Mutating a nanobody against a Gfo/Idh/MocA family oxidoreductase

The target is a Gfo/Idh/MocA family oxidoreductase from unclassified Caldilineaceae.

Target sequence, possibly a single domain: MTLRAGIVGCGGISRAHATAYANLEGVTLSALCDINPKALNTRADEHDVSARYTDYEKMFRQEELDVISVCTHAPLHGPVAIAAARHGVNVLSEKPLSVDLQTADKMLAA

Starting nanobody, numbered sequentially along the chain: QVQLQESGGGLVQAGGSLRLSCAASGSTGIIIKMGWYRQAPGKEREFVAAISNRGSTNYADSVKGRFTISRDNAKNTVYLQMNSLKPEDTAVYYCAVFVLAGIIRQYWGQGTQVTVSS

The predicted pose of the binder on its target:
């Protein structure tokens, strides 16, 4: 049983999230998203991720993700989390998975 | 902490059916994915089936078309309907769940024996 993980926002903090997913047994980093193709391709090449998106709504529609990390700037955290919830995708905080994390899904369920 | 209670195992003739259940309780987070593994004597534990919280399913090739996984989100319960059982399906069946509650954790059931006689 494998969790399919994605990352929205491929800036500096996303490297820690990508590494944490790679170290978790039973988790696969399946897709990445950033509006900046250079940042997207750099992070994706580091982890051999072929599913690359510049539009997170398209990523949620086309990938069967179980969980995402939101590593964007703070104003996008809400919109991305809401979009993920609409597609049944669970959301992690921007902290690496090797540290205590909370899910935005609980906020949306309230 | 999450506790898993498995039921529905037993002895059945080849070609018969069984339905396994696994109820999750005590969760303070979100149950992301639920599934079943099995371990036959002298073999490694192998994946059988999984279902996500949105209902997406995945099956091992050896059980496709014979086994059906489903879940009842209101009861936090996963089911495995096993049809057309074969002696090679004989194993201890384990329920497993991924839970998100600040961190991602996987929990395992105690296992339930399924024995298929020829």
């Amino acid at each position: 049983m494998t969790l399919r993980a994605g990352i929205v926002g491929c800036g500096g903090i996303s490297r820690a999230h990508a590494t944490a997913y790679a170290n978790l047994e039973g988790v696969t980093l399946s897709a990445l998203c950033d509006i900046n193709p250079k940042a997207l391709n750099t992070r994706a090449d580091e982890h051999d991720v072929s599913a690359r998106y510049t539009d997170y709504e398209k990523m949620f529609r086309q990938e069967e993700l179980d969980v995402i990390s939101v590593c964007t700037h703070a104003p996008l955290h809400g919109p991305v989390a809401i979009a993920a919830a609409r597609h049944g995708v669970n959301v992690l905080s921007e902290k690496p998975l090797s540290v205590d994390l909370q899910t935005a899904d609980k906020m949306l369920a309230a | 902490q999450v506790q898993l209670q498995e039921s529905g195992g037993g002895l059945v003739q080849a070609g018969g059916s069984l339905r396994l259940s696994c109820a999750a309780s005590g969760s303070t987070g979100i149950i992301i994915k639920m599934g079943w593994y099995r371990q036959a004597p002298g073999k490694e534990r192998e994946f059988v089936a999984a279902i996500s919280n949105r209902g997406s399913t995945n099956y091992a090739d050896s059980v496709k078309g014979r086994f059906t996984i489903s879940r009842d989100n209101a009861k936090n319960t996963v089911y495995l309907q096993m049809n057309s059982l074969k002696p090679e399906d004989t194993a201890v069946y384990y329920c497993a769940v991924f839970v998100l509650a600040g961190i991602i954790r996987q929990y395992w059931g105690q296992g339930t024996q399924v024995t298929v006689s020829s």

All structures and changes in binding described here come from computation, not from measurement.

1. The first variant changes F for R, that is, R to F at position 54 in CDR2, and is predicted to bind more tightly than the starting design. The arginine hydrogen-bonds to the backbone of target E64 and L65, whereas the phenylalanine rests against target G88 and V89. Glycine leaves the backbone exposed, which may suit a flat ring. The pose also shifts: binder K33 settles against target D66, and binder S56 loses its hydrogen bond to target E64. This variant becomes the template, the design on which further mutations are made.

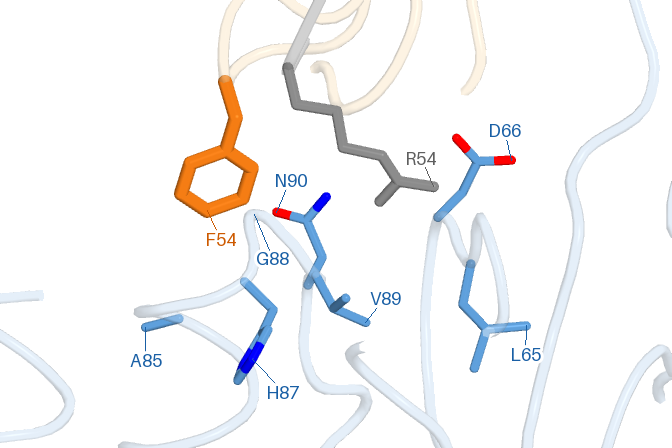
R to F at position 54 near target L65, G88 and V89, with the old side chain gray, the new one orange and target residues blue. These views use one predicted model apiece and draw its polar contacts as dashes; only those that persist from model to model count as bonds in the text.

2. Combining G to P at position 35 with F to R at position 54 gives a predicted loss. The proline meets target T2, and in a shifted pose the restored arginine hydrogen-bonds to the backbone of target H87 and G88. Binder K33 and Y37 both lose their hold on target M1. Proline may distort its strand, but undoing the earlier gain could also account for the result. The template stays.

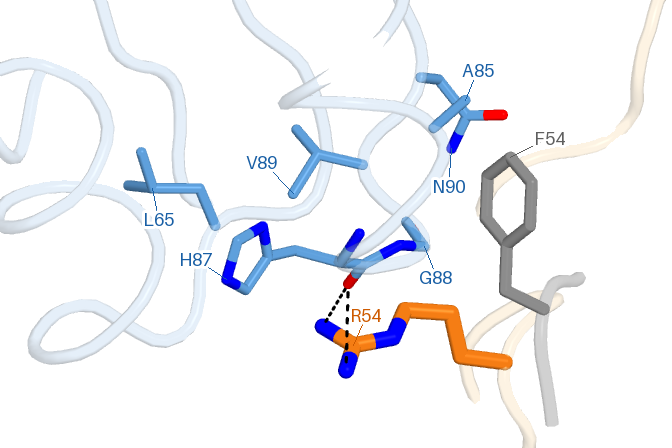
F to R at position 54, beside target H87, G88 and V89.

3. With F to N at position 98, in CDR3, the variant scores far below the template. F98 lies against target M1, L3, G26 and V27, a largely nonpolar patch. The asparagine variant cannot be placed reliably on the target, so its contacts are unknown, but a small amide is probably a poor substitute for the ring. F98 is kept.

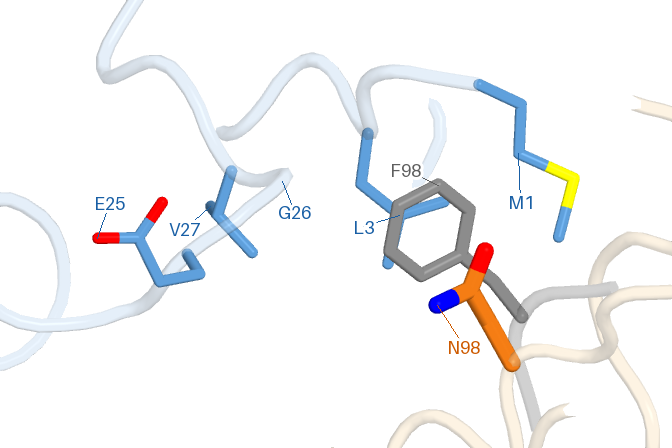
F to N at position 98, with target M1, L3, G26 and V27.

4. The mutation I to N at position 103 leaves predicted affinity about the same. The isoleucine only grazes target L92, and the asparagine finds no lasting partner, so there seems to be little to lose. The template is unchanged.

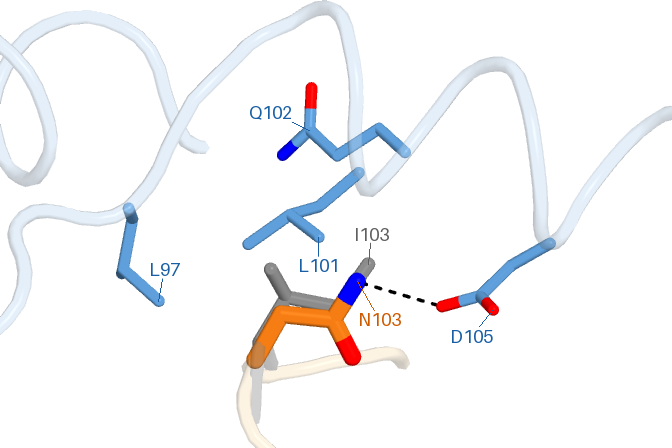
I to N at position 103 near target L97, L101 and Q102, with the old binder overlaid on the new pose.

5. Two CDR3 mutations, I to F at position 103 and Q to R at position 106, are together expected to enhance affinity. Both old side chains make only marginal contact. Now binder F103 lies against target P96, and binder R106 forms a salt bridge with target E25. A broader nonpolar surface and a complementary charge are both plausible contributors, and this variant cannot separate them. It becomes the template.

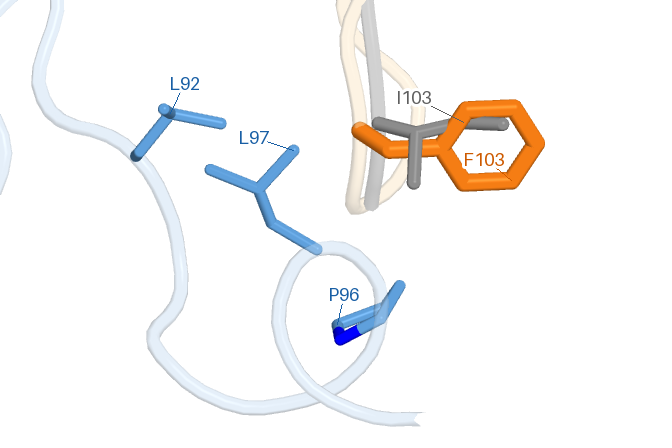
I to F at position 103, with target L92, P96 and L97.

6. A variant carrying N to R at position 53 and L to Y at position 100 ranks lower than the template. Binder R53 keeps the hydrogen bond to target N90, and binder Y100 reaches target L97 as well as L92. However, binder F54 loses target V89, binder F103 loses target P96, and binder I32 trades target N90 for V67. The larger side chains may nudge their neighbours out of place. Neither is adopted.

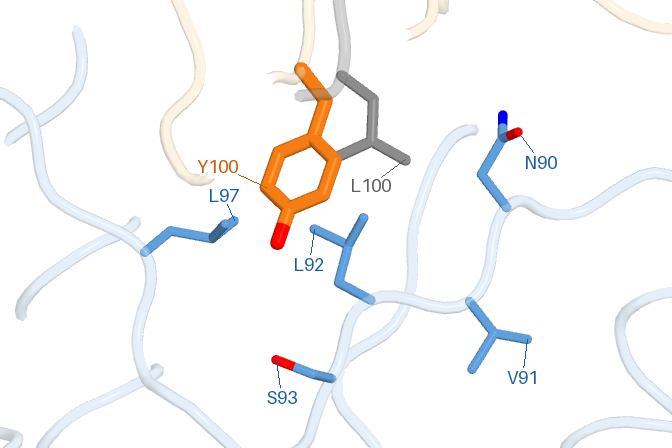
L to Y at position 100, with target N90, L92 and L97.

7. Taken alone, L to Y at position 100 scores level with the template. Tyrosine covers target L92 as leucine does, and the changes at binder I32 and F103 recur. This suggests that the previous loss comes from R53, alone or in combination with the tyrosine. The template retains L100.

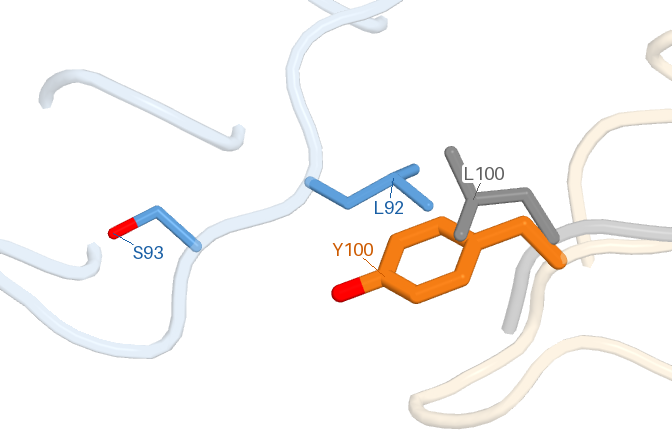
L to Y at position 100 beside target L92 and S93, with the old binder superimposed on the new pose.

8. Pairing S to R at position 56 with I to V at position 104 gives a predicted gain. The serine has no stable partner, while the arginine hydrogen-bonds to the backbone of target L65 and forms a salt bridge with target D66. The smaller valine keeps target L3 but gives up V67. Binder F103 also leaves target P96, and the bridge from binder R106 to target E25 breaks. The new polar contacts are the likelier source of the gain, although neither mutation is tested alone. Both enter the template.

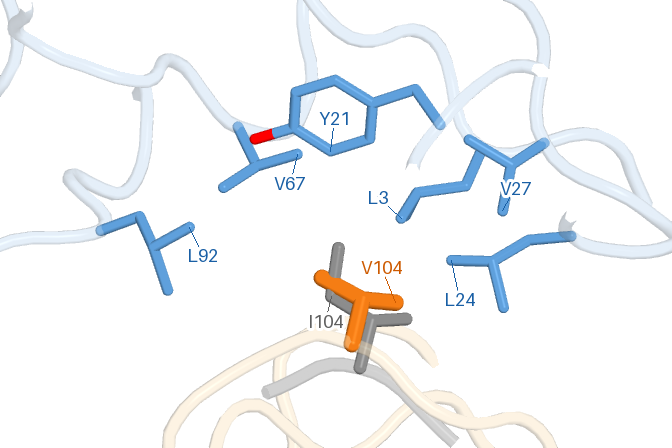
I to V at position 104, with target L3, L24 and V67.

9. With F to L at position 98 and L to R at position 100, the nanobody is predicted to bind far more weakly. In the template, F98 covers target M1, L3 and G26, and L100 sits against target L92. No dependable arrangement emerges for the variant. Removing the ring, bringing a charge up to a leucine, or both could be responsible. The template stands.

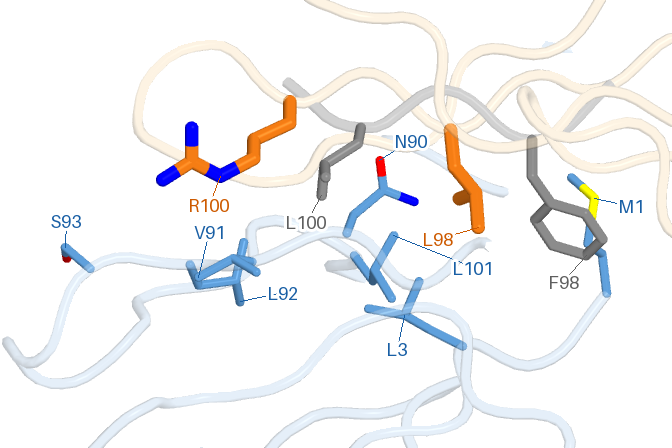
F to L at position 98 and L to R at position 100, with target M1, L3 and L92.

10. The mutations G to N at position 35 and R to E at position 106 are expected to reduce affinity sharply. Binder N35 gains a hydrogen bond to the backbone of target M1, but binder K33, Y37 and A50 all lose their packing against that methionine. As with proline, a side chain at position 35 may crowd the space that M1 occupies. Binder E106 makes only light contact, like the arginine, yet it puts a negative charge near target E25, which may add repulsion. Both are discarded.

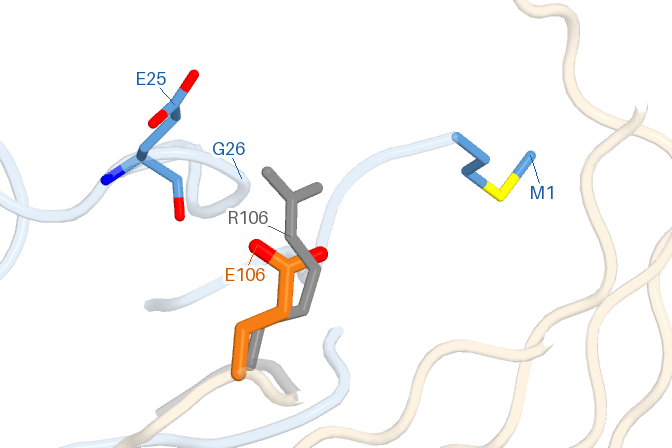
R to E at position 106, with target M1, E25 and G26.

11. Changing F to N at position 54 and F to T at position 98 brings a large predicted loss. Small polar groups replace the ring on target G88 and V89 and the ring on target M1, L3 and G26. The resulting complex is too uncertain to interpret, though the outcome agrees with the other replacements of F98. The template keeps both rings.

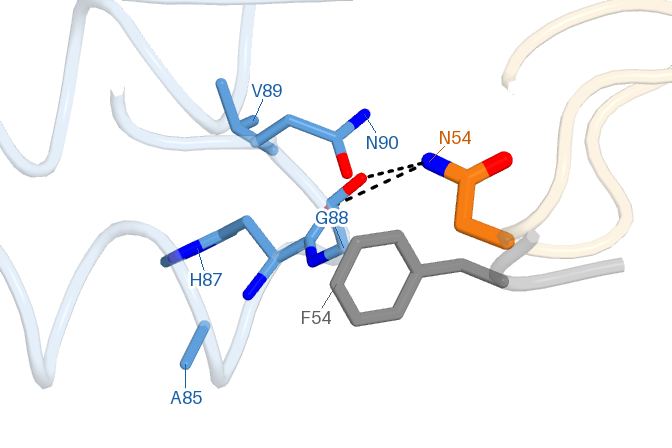
F to N at position 54, with target G88, V89 and N90.

12. The single mutation N to S at position 53 scores below the template. Serine still hydrogen-bonds to target N90, binder V104 gains contact with target L24, and binder R106 regains its salt bridge with target E25. These contacts do not explain the loss. N53 stays.

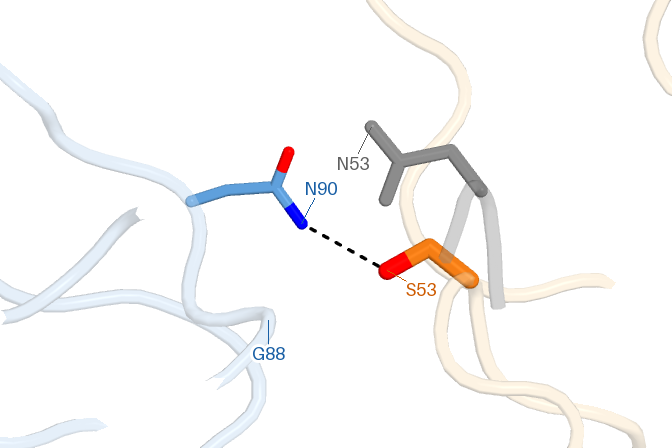
N to S at position 53, beside target G88 and N90.

13. A variant with R to D at position 56 and F to V at position 103 ranks far lower. Aspartate loses the links to target L65 and D66, and its charge may be repelled by the latter. In the current template, F103 nestles among target A20, Y21, L24 and L92 and makes a backbone hydrogen bond to target D100; valine holds none of these. Two separate patches are thus vacated, which probably explains the size of the loss despite a restored bridge from binder R106 to target E25. The variant is dropped.

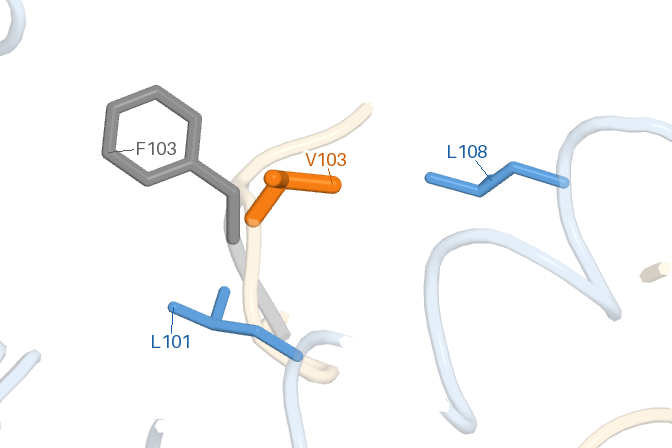
F to V at position 103 near target L101 and L108, with the old binder overlaid on the new pose.

14. For A to G at position 101, there is no appreciable predicted change. The alanine just brushes target D100, and the glycine has no consistent contact, so the methyl group appears dispensable. An added hydrogen bond from binder R56 to the backbone of target G88 brings no evident benefit. The template keeps A101.

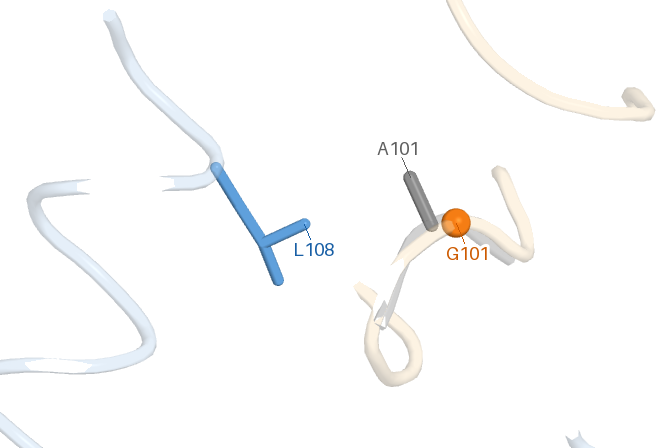
A to G at position 101, with target L108.

15. Together, M to N at position 34 and F to N at position 103 are expected to reduce affinity. Binder M34 has only a faint contact with target M1 to lose, though it may help support the nanobody's core. Binder N103 merely skims target L92, abandoning the patch that the ring fills, while binder R106 again pairs with target E25. Asparagine was neutral at this position in variant 4, but there it replaced a scarcely engaged isoleucine. Neither mutation is kept.

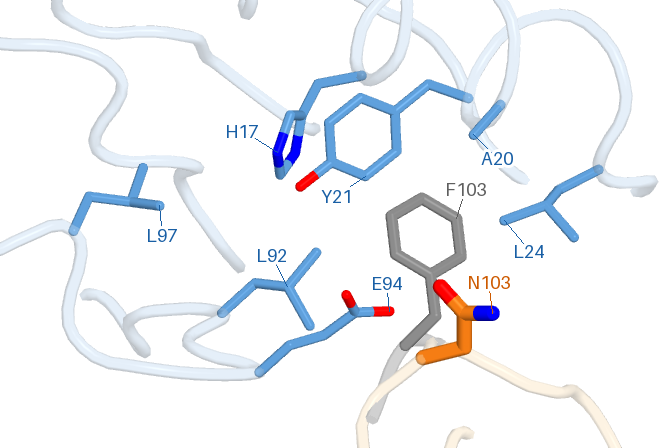
F to N at position 103, with target A20, Y21, L24 and L92.

16. The variant with F to D at position 98 is predicted to bind much more weakly. Aspartate retains contact with target L3 but loses M1 and G26. The effect spreads to binder K33, which loses its packing against target M1 and L3 and its hydrogen bond to the backbone of T2. A carboxylate is costly to bury, and the ring seems to help hold this whole stretch of target in place. F98 remains.

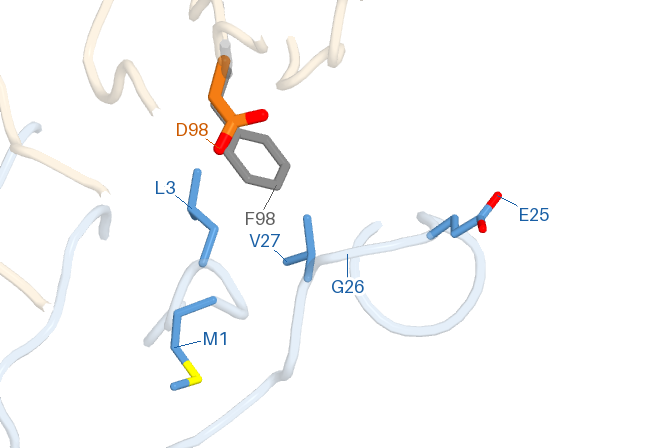
F to D at position 98, with target M1, L3 and G26.

17. On its own, F to L at position 103 ranks lower than the template. Leucine makes only glancing contact with target L92, losing A20, Y21, L24 and the hydrogen bond to D100. This variant isolates position 103 and suggests that being nonpolar is not enough: the size and flat shape of the ring appear to matter. F103 is retained.

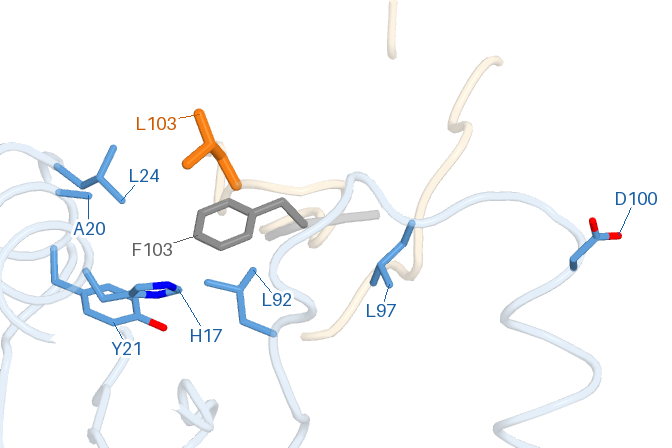
F to L at position 103, with target A20, Y21, L24, L92 and D100.

18. Introducing R to N at position 56 and F to S at position 103 produces a predicted loss. Binder N56 gives up target L65 and D66 for a light touch on G88, and binder S103 hardly reaches target L92. The loss is milder than in variant 13, perhaps because a neutral amide avoids repulsion from target D66, although position 103 differs too. The template does not change.

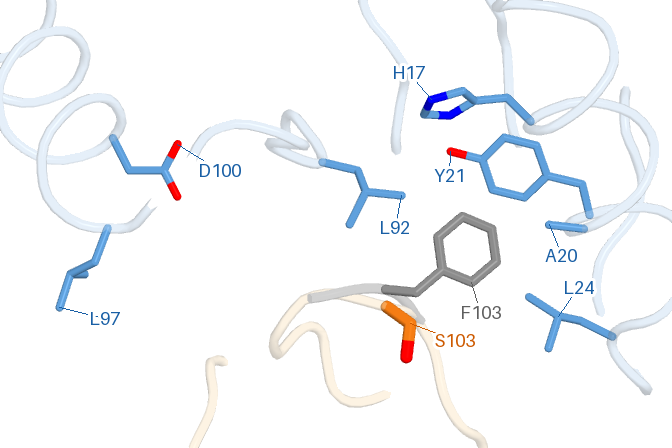
F to S at position 103, with target A20, Y21, L24 and L92.

19. With V to L at position 104 and R to Y at position 106, the variant scores far below the template. Locally, contact increases: binder L104 reaches target L24 as well as L3, and binder Y106 leans on target M1. Binder F103, however, comes away from target A20, Y21 and L24. The leucine may compete with the ring for space, or the tyrosine may reposition the loop. Neither is carried forward.

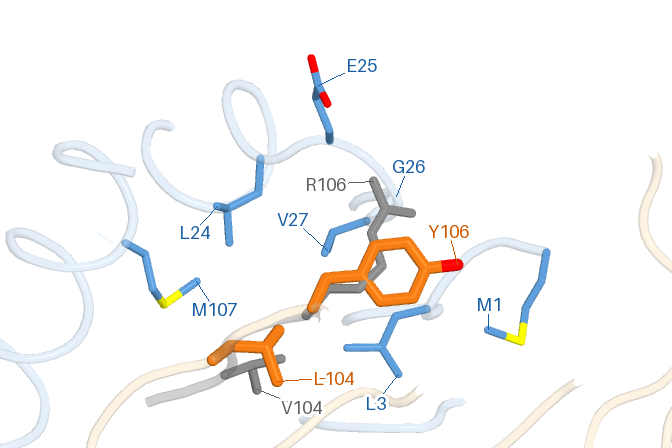
V to L at position 104 and R to Y at position 106, with target M1, L3, L24 and E25.

The best design is variant 8, which carries R to F at position 54, S to R at position 56, I to F at position 103, I to V at position 104 and Q to R at position 106. It ranks far higher than the starting nanobody, and its interface is modelled with moderate confidence.

Final sequence: QVQLQESGGGLVQAGGSLRLSCAASGSTGIIIKMGWYRQAPGKEREFVAAISNFGRTNYADSVKGRFTISRDNAKNTVYLQMNSLKPEDTAVYYCAVFVLAGFVRRYWGQGTQVTVSS

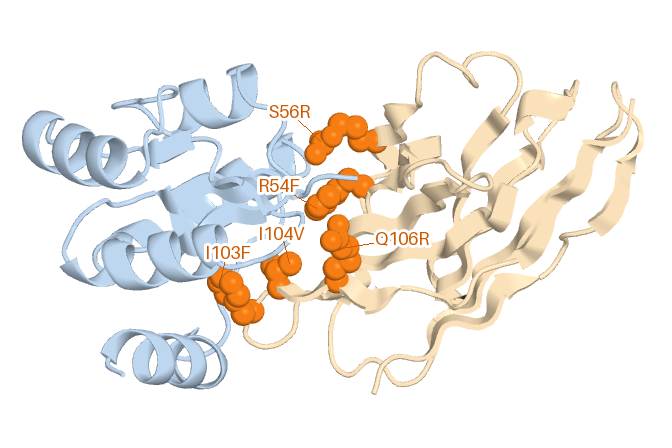
The whole final complex, with the target pale blue, the binder pale orange and the side chains that differ from the start as orange spheres.

The predictions favor, above all, a binder that encloses target M1 and L3. Binder F98 is central here, supported by I32, K33, Y37, F47, A50 and V104, and every variant that replaces it ranks far lower. They also favor phenylalanine at binder position 54, against target G88 and V89, and at position 103, against target A20, Y21, L24 and L92. Among polar contacts, the preferred design has binder N53 facing target N90, and the positive charges of binder K33 and R56 beside target D66. Binder R106 near target E25 is compatible, but its salt bridge does not track the ranking. Binder position 100 accepts leucine or tyrosine, and position 101 alanine or glycine.

The predictions argue against smaller or polar replacements for the rings at binder positions 54, 98 and 103. Less certainly, because the evidence comes from paired mutations, they disfavor replacing binder G35 or placing acidic residues at positions 56 and 106. They also discourage adding a contact at the cost of the packing around target M1 or binder F103.